Editing an antibody Fv against a BrnT family toxin

The target is a BrnT family toxin from Cyanophyceae: MARSRFYLDRLKSTSNVHFPIEMKYQWDNNKATGNLRKHGIDFADAVSIFKDDLAITIFDERFEEERYVTIGIDALGRVLVVVYTVRGDEIRLISARKATRKEQQQYQEG

The starting Fv, numbered sequentially along each chain: VH: QVQLVQSGGGLVKPGGSLRLSCAASGFTSSSGLSSWIRQAPGKGLEWVSDISGSSGSTEYADFVKGRLTISRDNVKNSMYLHMNSLRVEDTAVYYCARVYEDYLVWGQGTLVTVSA VL: EIVMTQSPGTLSLSPGETATLSCRASQMDMFELLAWYQQRRGQAPRLLIYGVSTRATDTPDRFRGSGSGTDFILTISRLEPEDFAVYYCQYLSYGPITFGQGTKLEIK

A model of the two together, with the target as the first chain:
């Protein structure tokens, strides 16, 4: 089976994934500081997207540890793209940014 | 330490076949994306093919579809590029590469020369 | 497929000057996994920068990567003779791995 060539196309074919409400959130502090500087998104704020029942999640198998990408709305009303790994009941954030116009459209249509 | 070691290049006549090998060591799993990249003399870097670590899905550049086949052996931690119906324009240094962390780890390169 | 376009094709400078190399992606990806490689004549490509701005091991600090979205820059300050080489950007995109066509940095 050929891998999708563009991740926006995969968003149209994926279903919502929900995690248990008691997931633990973790991250590397250096990555969090860099992410805030680069994208203006605090990881502590970004975790609120995991309560979005309409969030769209895909996984990315390119890495030794599979990564998940979730597009969802945070408590501040922003549509974010959050990349993370899952280890048991722990979600470890890698990056978080505002969704592009195309990604927002995909989220609204999904 | 992660490392990719290549073998299997050489000289072959047009229409011939060759198998390139790439042995991996030091990686924590076989799940990372694996790739072949080539560079013809005096030219730039050109993606050839990918194979997904977990699903085994393959992708090929348009110029090589039907002639080249990528495969992987997770027990041996190796991947291969099976090359058939080779042409003079396939002459290049071929690199294997594999995703590790946020970057590619590269093999040392293997020269394939196709000439009459 | 994401197409990477580098500019300029050739950049002629003298040692001591600052080089600015541009790389543009045709589309934004979910990650910004942009890498820069140096290739000296007769050698394999050498990773300089990954993740847009993270220097690889042994990369001198005069090499600096920057950018976001679809526009990325490699800046090389205080050019030394060994810096005159070909530079490639490479996007570790969700689809096929893609390379720019290269920028040749040559001595004026």

Every structure and binding outcome here is computed by a model, and none has been measured.

The first step pairs heavy-chain Ser55Asp with Thr58Ser, and the prediction places it below the starting design, our initial reference. Ser55, in CDR-H2, hydrogen bonds to the target's Glu61, while Thr58 has no lasting contact. The edited complex cannot be modelled reliably. A carboxylate beside Glu61 could repel it, though neither edit is tested alone.

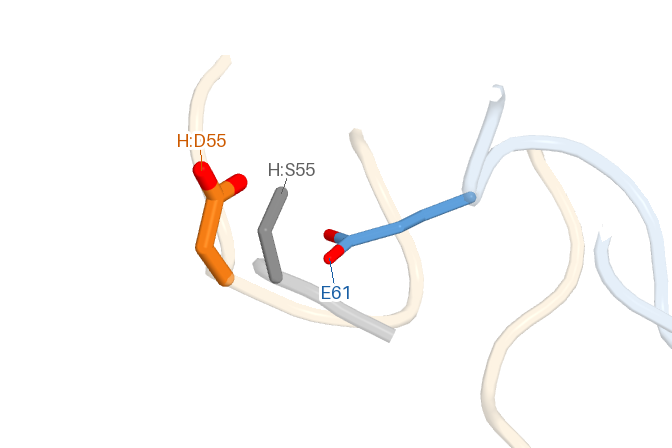
Heavy-chain Ser55Asp is shown near the target's Glu61, with the old side chain gray, the new one orange and target residues blue. In every panel, a dashed line is a polar contact in that particular model; a bond that most other predictions lack is treated as absent in the text.

If heavy-chain Gly32Leu and light-chain Leu33Asn are introduced, the predicted verdict is weaker binding. Gly32, in CDR-H1, skims the target's Arg62, Phe63 and Glu64, and light-chain Leu33, in CDR-L1, rests against Phe63. Again the model finds no dependable placement. Leucine may crowd the target's loop, or asparagine may deprive Phe63 of a nonpolar partner.

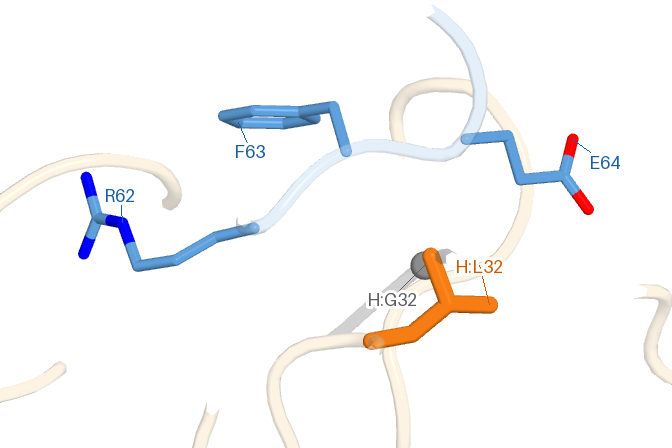
Heavy-chain Gly32Leu is shown with the target's Arg62, Phe63 and Glu64.

Introduced into the reference, heavy-chain Gly32Ser and Ser54Arg produce a predicted gain in binding. Ser32 settles against the target's Phe63 and Glu64, which glycine only grazed. In CDR-H2, Ser54 hardly reached Glu61 and Glu66, whereas Arg54 hydrogen bonds to the backbone of Glu61, Phe63 and Glu64 and lies along Glu66. A long, positive hydrogen bond donor seems well suited to this acidic loop, although the credit belongs to the pair. Both edits enter the reference.

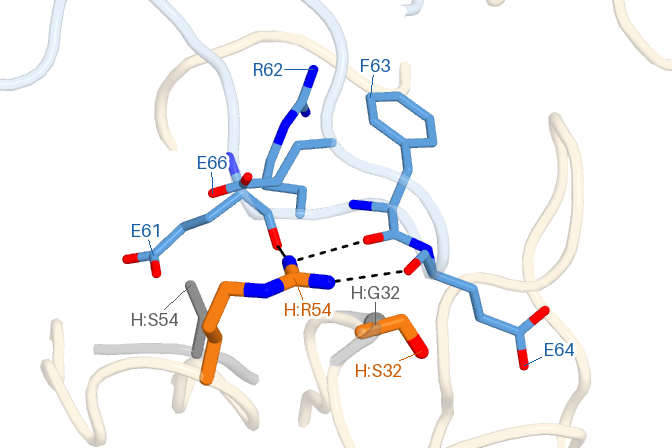
Heavy-chain Ser54Arg and Gly32Ser are shown with the target's Glu61, Arg62, Phe63, Glu64 and Glu66.

With heavy-chain Leu33Ile in place, the binder is expected to bind worse. Both residues make a backbone-to-backbone hydrogen bond with the target's Arg62 and lie against it, so the contacts don't explain the loss. Branching nearer the backbone may fit this CDR-H1 position less comfortably.

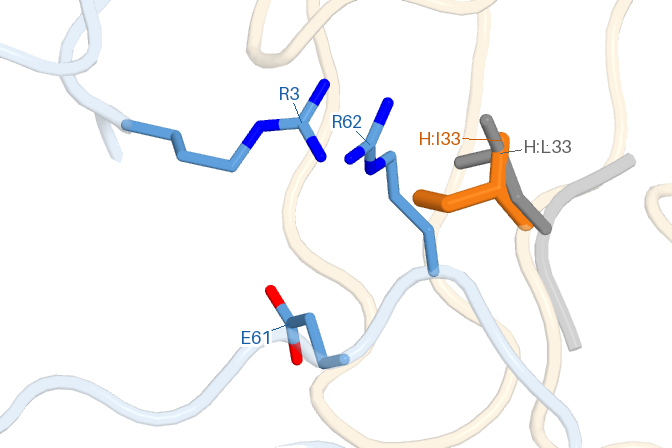
Heavy-chain Leu33Ile is shown with the target's Arg3, Glu61 and Arg62.

Modelling heavy-chain Phe27Met with light-chain Tyr94Leu puts the design below the reference. Heavy-chain position 27 only brushes the target's Glu64 either way. Tyr94, in CDR-L3, lies against the target's Tyr7, Arg10 and Asp60 and hydrogen bonds to Arg10. Leucine retains just the Tyr7 contact and a backbone hydrogen bond to Arg10, suggesting that the broad, polar-tipped ring fits better. Heavy-chain Ser31 and Ser32 also lose their hold on Glu64.

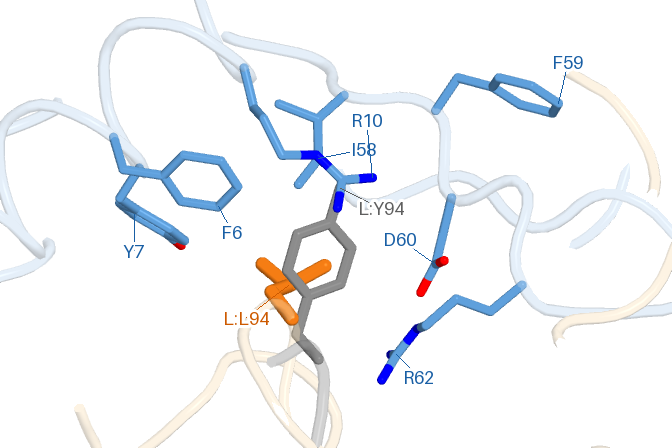
Light-chain Tyr94Leu is shown with target residues including Tyr7, Arg10 and Asp60.

If light-chain Leu33Tyr goes in, the model's verdict is impaired binding. Tyrosine keeps the contact with the target's Phe63 and adds a hydrogen bond to Arg67. Elsewhere, light-chain Met30 gains the target's Ile71, but light-chain Tyr94 loses Tyr7. The larger ring may disturb its neighbors enough to outweigh the new bond.

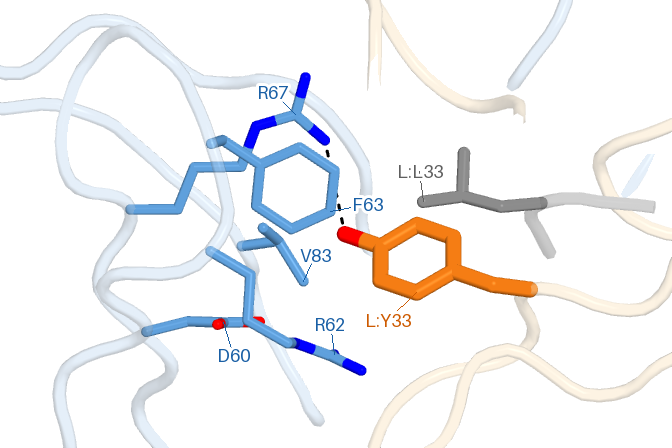
Light-chain Leu33Tyr is shown with target residues including Phe63 and Arg67.

Added to the reference, heavy-chain Leu33Phe and light-chain Tyr94Leu bring a predicted loss in binding. These edits replace the leucine beside the target's Arg62 and the tyrosine spanning Tyr7, Arg10 and Asp60. The resulting placement is too uncertain to read new contacts from, and either edit could be responsible.

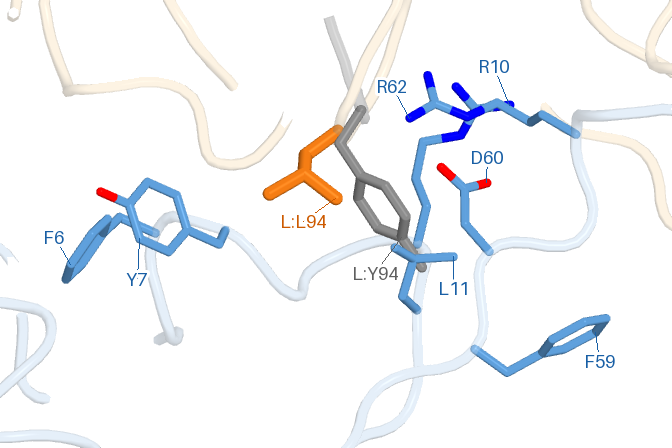
Light-chain Tyr94Leu is shown with target residues including Tyr7, Arg10, Asp60 and Arg62.

With light-chain Asp29Asn, the modelled binder holds the target less well. Asp29, in CDR-L1, sits at the fringe of the target's Tyr7 and Arg97, and asparagine grazes only Arg97. Losing a negative charge near that arginine may matter, but distant contacts change too. Light-chain Leu92 loses its backbone hydrogen bond to the target's Arg62 and light-chain Tyr94 trades Asp60 for Leu11, while heavy-chain Asp50 gains a salt bridge with Arg10.

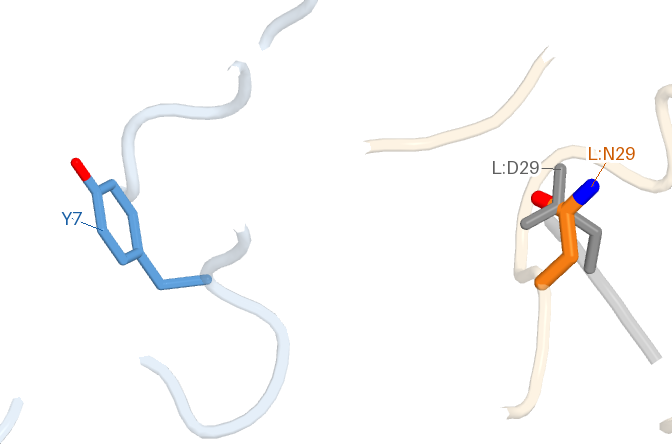
Light-chain Asp29Asn is shown with the target's Tyr7.

For heavy-chain Tyr100Ser with light-chain Gln27Asn, the prediction is about level with the reference, which stays unchanged. In CDR-H3, Tyr100 leans on the target's Glu64, and serine substitutes a hydrogen bond to the same residue, perhaps an even trade. Light-chain position 27 remains peripheral, moving from near the target's Phe6 to near Lys102.

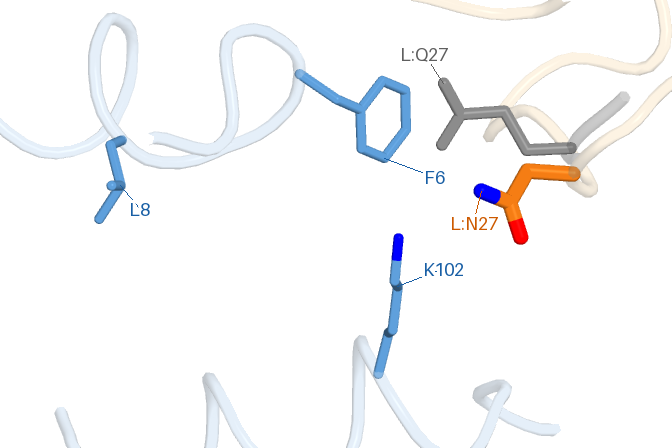
Light-chain Gln27Asn is shown with the target's Phe6, Leu8 and Lys102.

If light-chain Met30Tyr and Phe31Tyr are introduced, the computed verdict is a large improvement in binding. Met30 touched the target's Tyr7 and Val69, whereas Tyr30 covers Ile58, Val69, Ile71 and Glu103 and hydrogen bonds to Gln106. Tyr31 keeps phenylalanine's contacts with Asp60, Phe63, Val69 and Val83, gives up Arg67, and adds a hydrogen bond to Asp60. The backbone hydrogen bond to the target's Arg62 from light-chain Leu92 gives way to one from Gly95. Tyrosine likely suits this part of CDR-L1 because its ring covers nonpolar strand residues while its hydroxyl reaches a polar neighbor. Both edits are carried forward, their separate shares unknown.

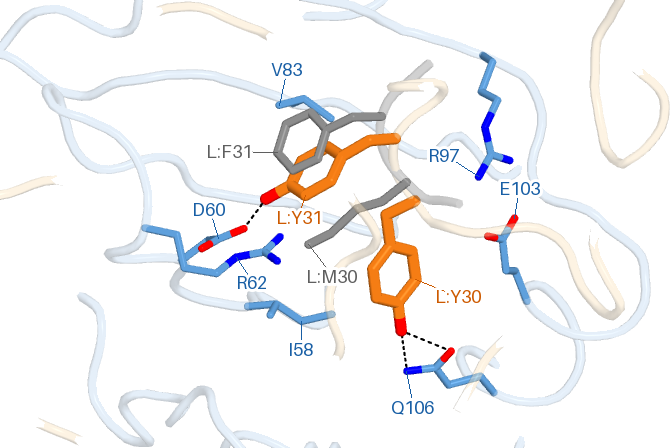
Light-chain Met30Tyr and Phe31Tyr are shown with target residues including Ile58, Asp60, Val83, Glu103 and Gln106.

Put into this new reference, heavy-chain Leu33Glu and light-chain Tyr31Lys reduce predicted binding. Glu33 preserves leucine's contacts with the target's Arg62. Lys31, however, loses the Asp60 hydrogen bond and the nonpolar contacts, ending up loosely near Arg67, Ile94 and Ser95. The binder shifts, and heavy-chain Ser52 and Arg54 lose hydrogen bonds to the target's Glu61. A flexible, charged side chain is probably a poor substitute for the ring.

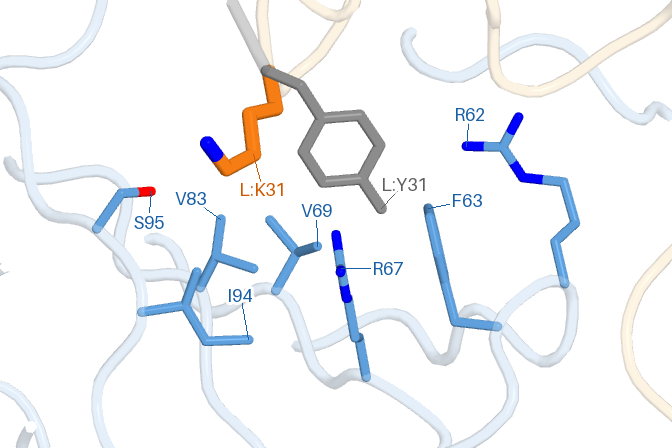
Light-chain Tyr31Lys is shown with target residues including Phe63, Arg67, Val69, Val83, Ile94 and Ser95.

With light-chain Tyr30Leu and Pro96Leu in place, weaker binding is expected. Leu30 reaches only the target's Tyr7 and Val69, as methionine did, giving up Ile58, Ile71, Glu103 and Gln106. Light-chain Gln27 and Asp29 also lose hydrogen bonds to the target's Lys102 and Arg97. Position 96, in CDR-L3, makes only glancing contact before and after, so the shorter reach at position 30 is the more visible explanation.

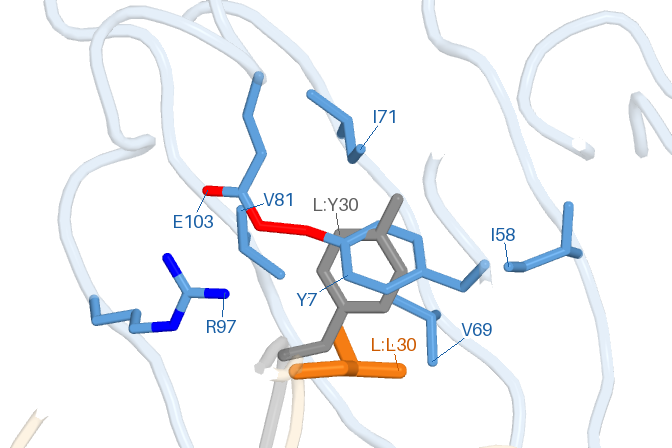
Light-chain Tyr30Leu is shown with target residues including Tyr7, Ile58, Val69, Ile71 and Glu103.

Modelling light-chain Pro96Gly alone places it above the reference, and the edit is kept. Proline grazed the target's Arg10, glycine grazes Arg3 and Arg62, and light-chain Gly95 loses its backbone hydrogen bond to Arg62. These contacts don't account for the gain. Glycine may let CDR-L3 adopt a shape that proline forbids.

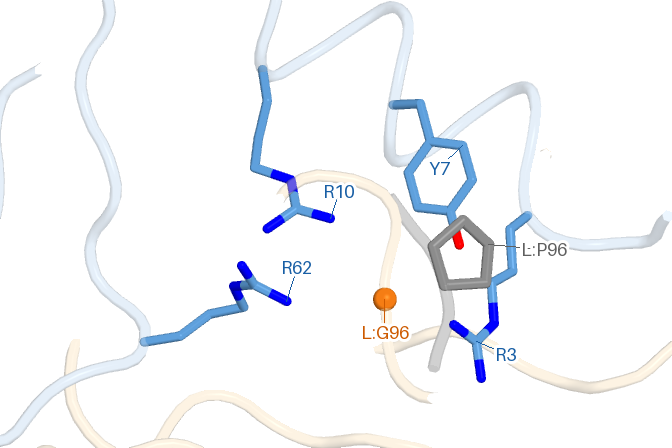
Light-chain Pro96Gly is shown with the target's Arg3, Tyr7, Arg10 and Arg62.

If heavy-chain Leu33Tyr and light-chain Tyr31Arg are introduced, the predicted verdict is severely impaired binding. Heavy-chain Tyr33 keeps the contacts with the target's Arg62. Arg31 retains only Val83 among tyrosine's partners and brings its positive charge close to the target's Arg67. The binder shifts, breaking hydrogen bonds from heavy-chain Arg54 to the target's Glu61 and Phe63. As with lysine, repulsion and lost aromatic contact are plausible causes, though both steps also change heavy-chain position 33.

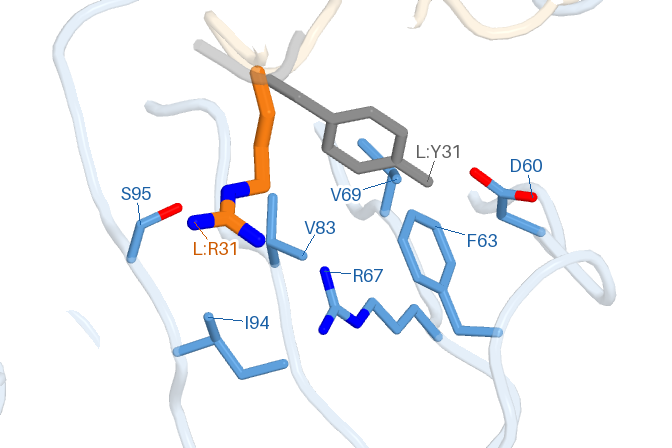
Light-chain Tyr31Arg is shown with target residues including Asp60, Phe63, Arg67, Val69 and Val83.

Introduced together, heavy-chain Arg54Ser and light-chain Tyr30Leu produce a computed loss in binding. Serine keeps a backbone hydrogen bond to the target's Glu61 but lacks arginine's reach to Phe63 and Glu64 and its salt bridge with Glu66. Leu30 again falls back to Tyr7 and Val69. Two separate patches lose contacts, so both edits may contribute.

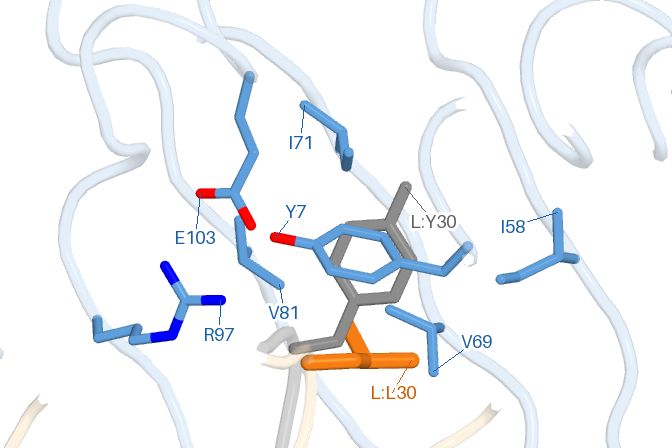
Light-chain Tyr30Leu is shown with target residues including Tyr7, Ile58, Val69, Ile71 and Glu103.

Carrying light-chain Glu32Arg, the binder is predicted to bind worse. Glu32, in CDR-L1, forms a salt bridge with the target's Lys38, and arginine puts a like charge there instead. Light-chain Gln27 also loses its hydrogen bond to the target's Lys102. Since this edit comes alone, turning attraction into repulsion is a likely explanation.

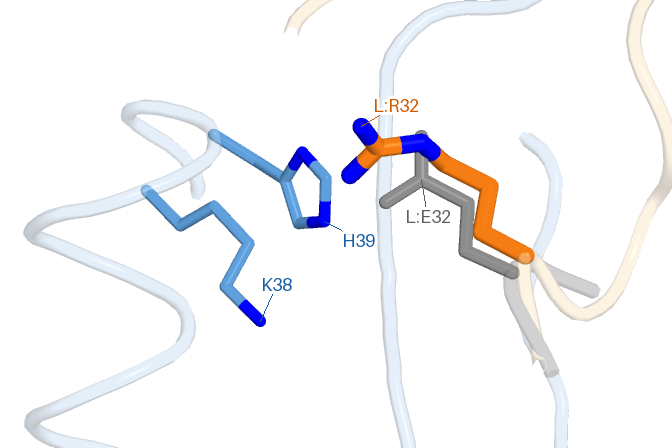
Light-chain Glu32Arg is shown with the target's Lys38 and His39.

The prediction for heavy-chain Glu59Leu with light-chain Met28Gln is roughly level with the reference, and neither is adopted. Glu59, in CDR-H2, lies against the target's Arg3 and Phe6 and hydrogen bonds to the Phe6 backbone, whereas leucine merely skims Tyr7. Gln28 keeps methionine's contacts with the target's Arg97 and Thr100. The Glu59 contacts may be worth little, or the two edits may offset each other.

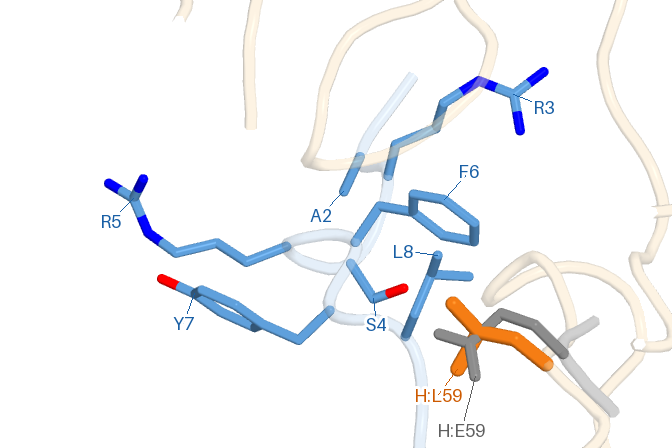
Heavy-chain Glu59Leu is shown with target residues including Arg3, Phe6 and Tyr7.

If heavy-chain Tyr100Phe is introduced, the expected verdict is little change in binding, so the reference stands. Either ring rests on the target's Glu64, suggesting that the hydroxyl is dispensable. Light-chain Gln27 loses its hydrogen bond to the target's Lys102 at no evident cost.

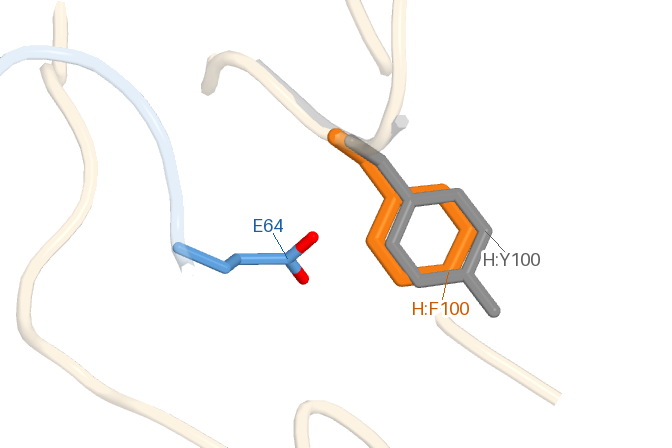
Heavy-chain Tyr100Phe is shown with the target's Glu64.

The best design overall carries heavy-chain Gly32Ser and Ser54Arg with light-chain Met30Tyr, Phe31Tyr and Pro96Gly. It is predicted to bind far better than the start, and its interface is modelled with confidence.

Its sequence is: VH: QVQLVQSGGGLVKPGGSLRLSCAASGFTSSSSLSSWIRQAPGKGLEWVSDISGRSGSTEYADFVKGRLTISRDNVKNSMYLHMNSLRVEDTAVYYCARVYEDYLVWGQGTLVTVSA VL: EIVMTQSPGTLSLSPGETATLSCRASQMDYYELLAWYQQRRGQAPRLLIYGVSTRATDTPDRFRGSGSGTDFILTISRLEPEDFAVYYCQYLSYGGITFGQGTKLEIK

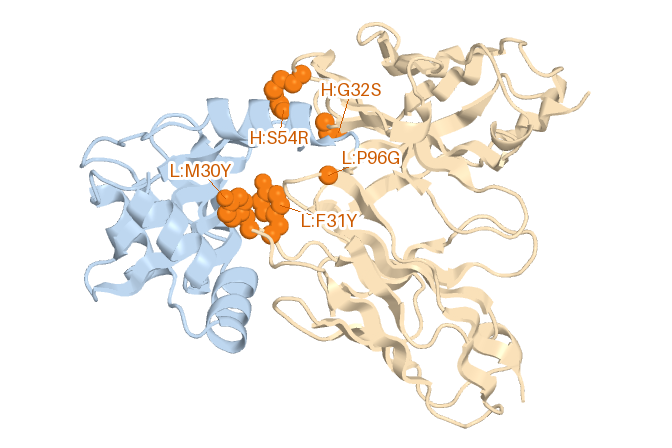
The whole final complex is shown with the target pale blue, the binder pale orange and side chains that differ from the start as orange spheres.

The predictions favor a binder that covers the target's nonpolar strand residues while gripping its Glu61 to Glu66 loop. For the strands, they favor tyrosines at light-chain positions 30 and 31, with rings over the target's Ile58, Val69, Ile71 and Val83 and hydrogen bonds to Gln106 and Asp60. For the loop, they favor arginine at heavy-chain 54, small serines at heavy-chain 32 and 55, and leucine at position 33 of both chains, against the target's Arg62 and Phe63.

Around these, the predictions favor keeping light-chain Glu32 opposite the target's Lys38, Asp29 near Arg97 and Tyr94 beside Arg10 and Asp60, with glycine at light-chain 96. Heavy-chain 100 looks tolerant, and light-chain 27 and 28 and heavy-chain 59 may be too.

The clearest things to avoid are positive charge at light-chain 32, isoleucine at heavy-chain 33 and tyrosine at light-chain 33. On the less certain evidence of paired edits, the predictions also disfavor positive charge at light-chain 31, leucine in place of the light-chain tyrosines at 30 and 94, and an acid at heavy-chain 55 facing the target's Glu61.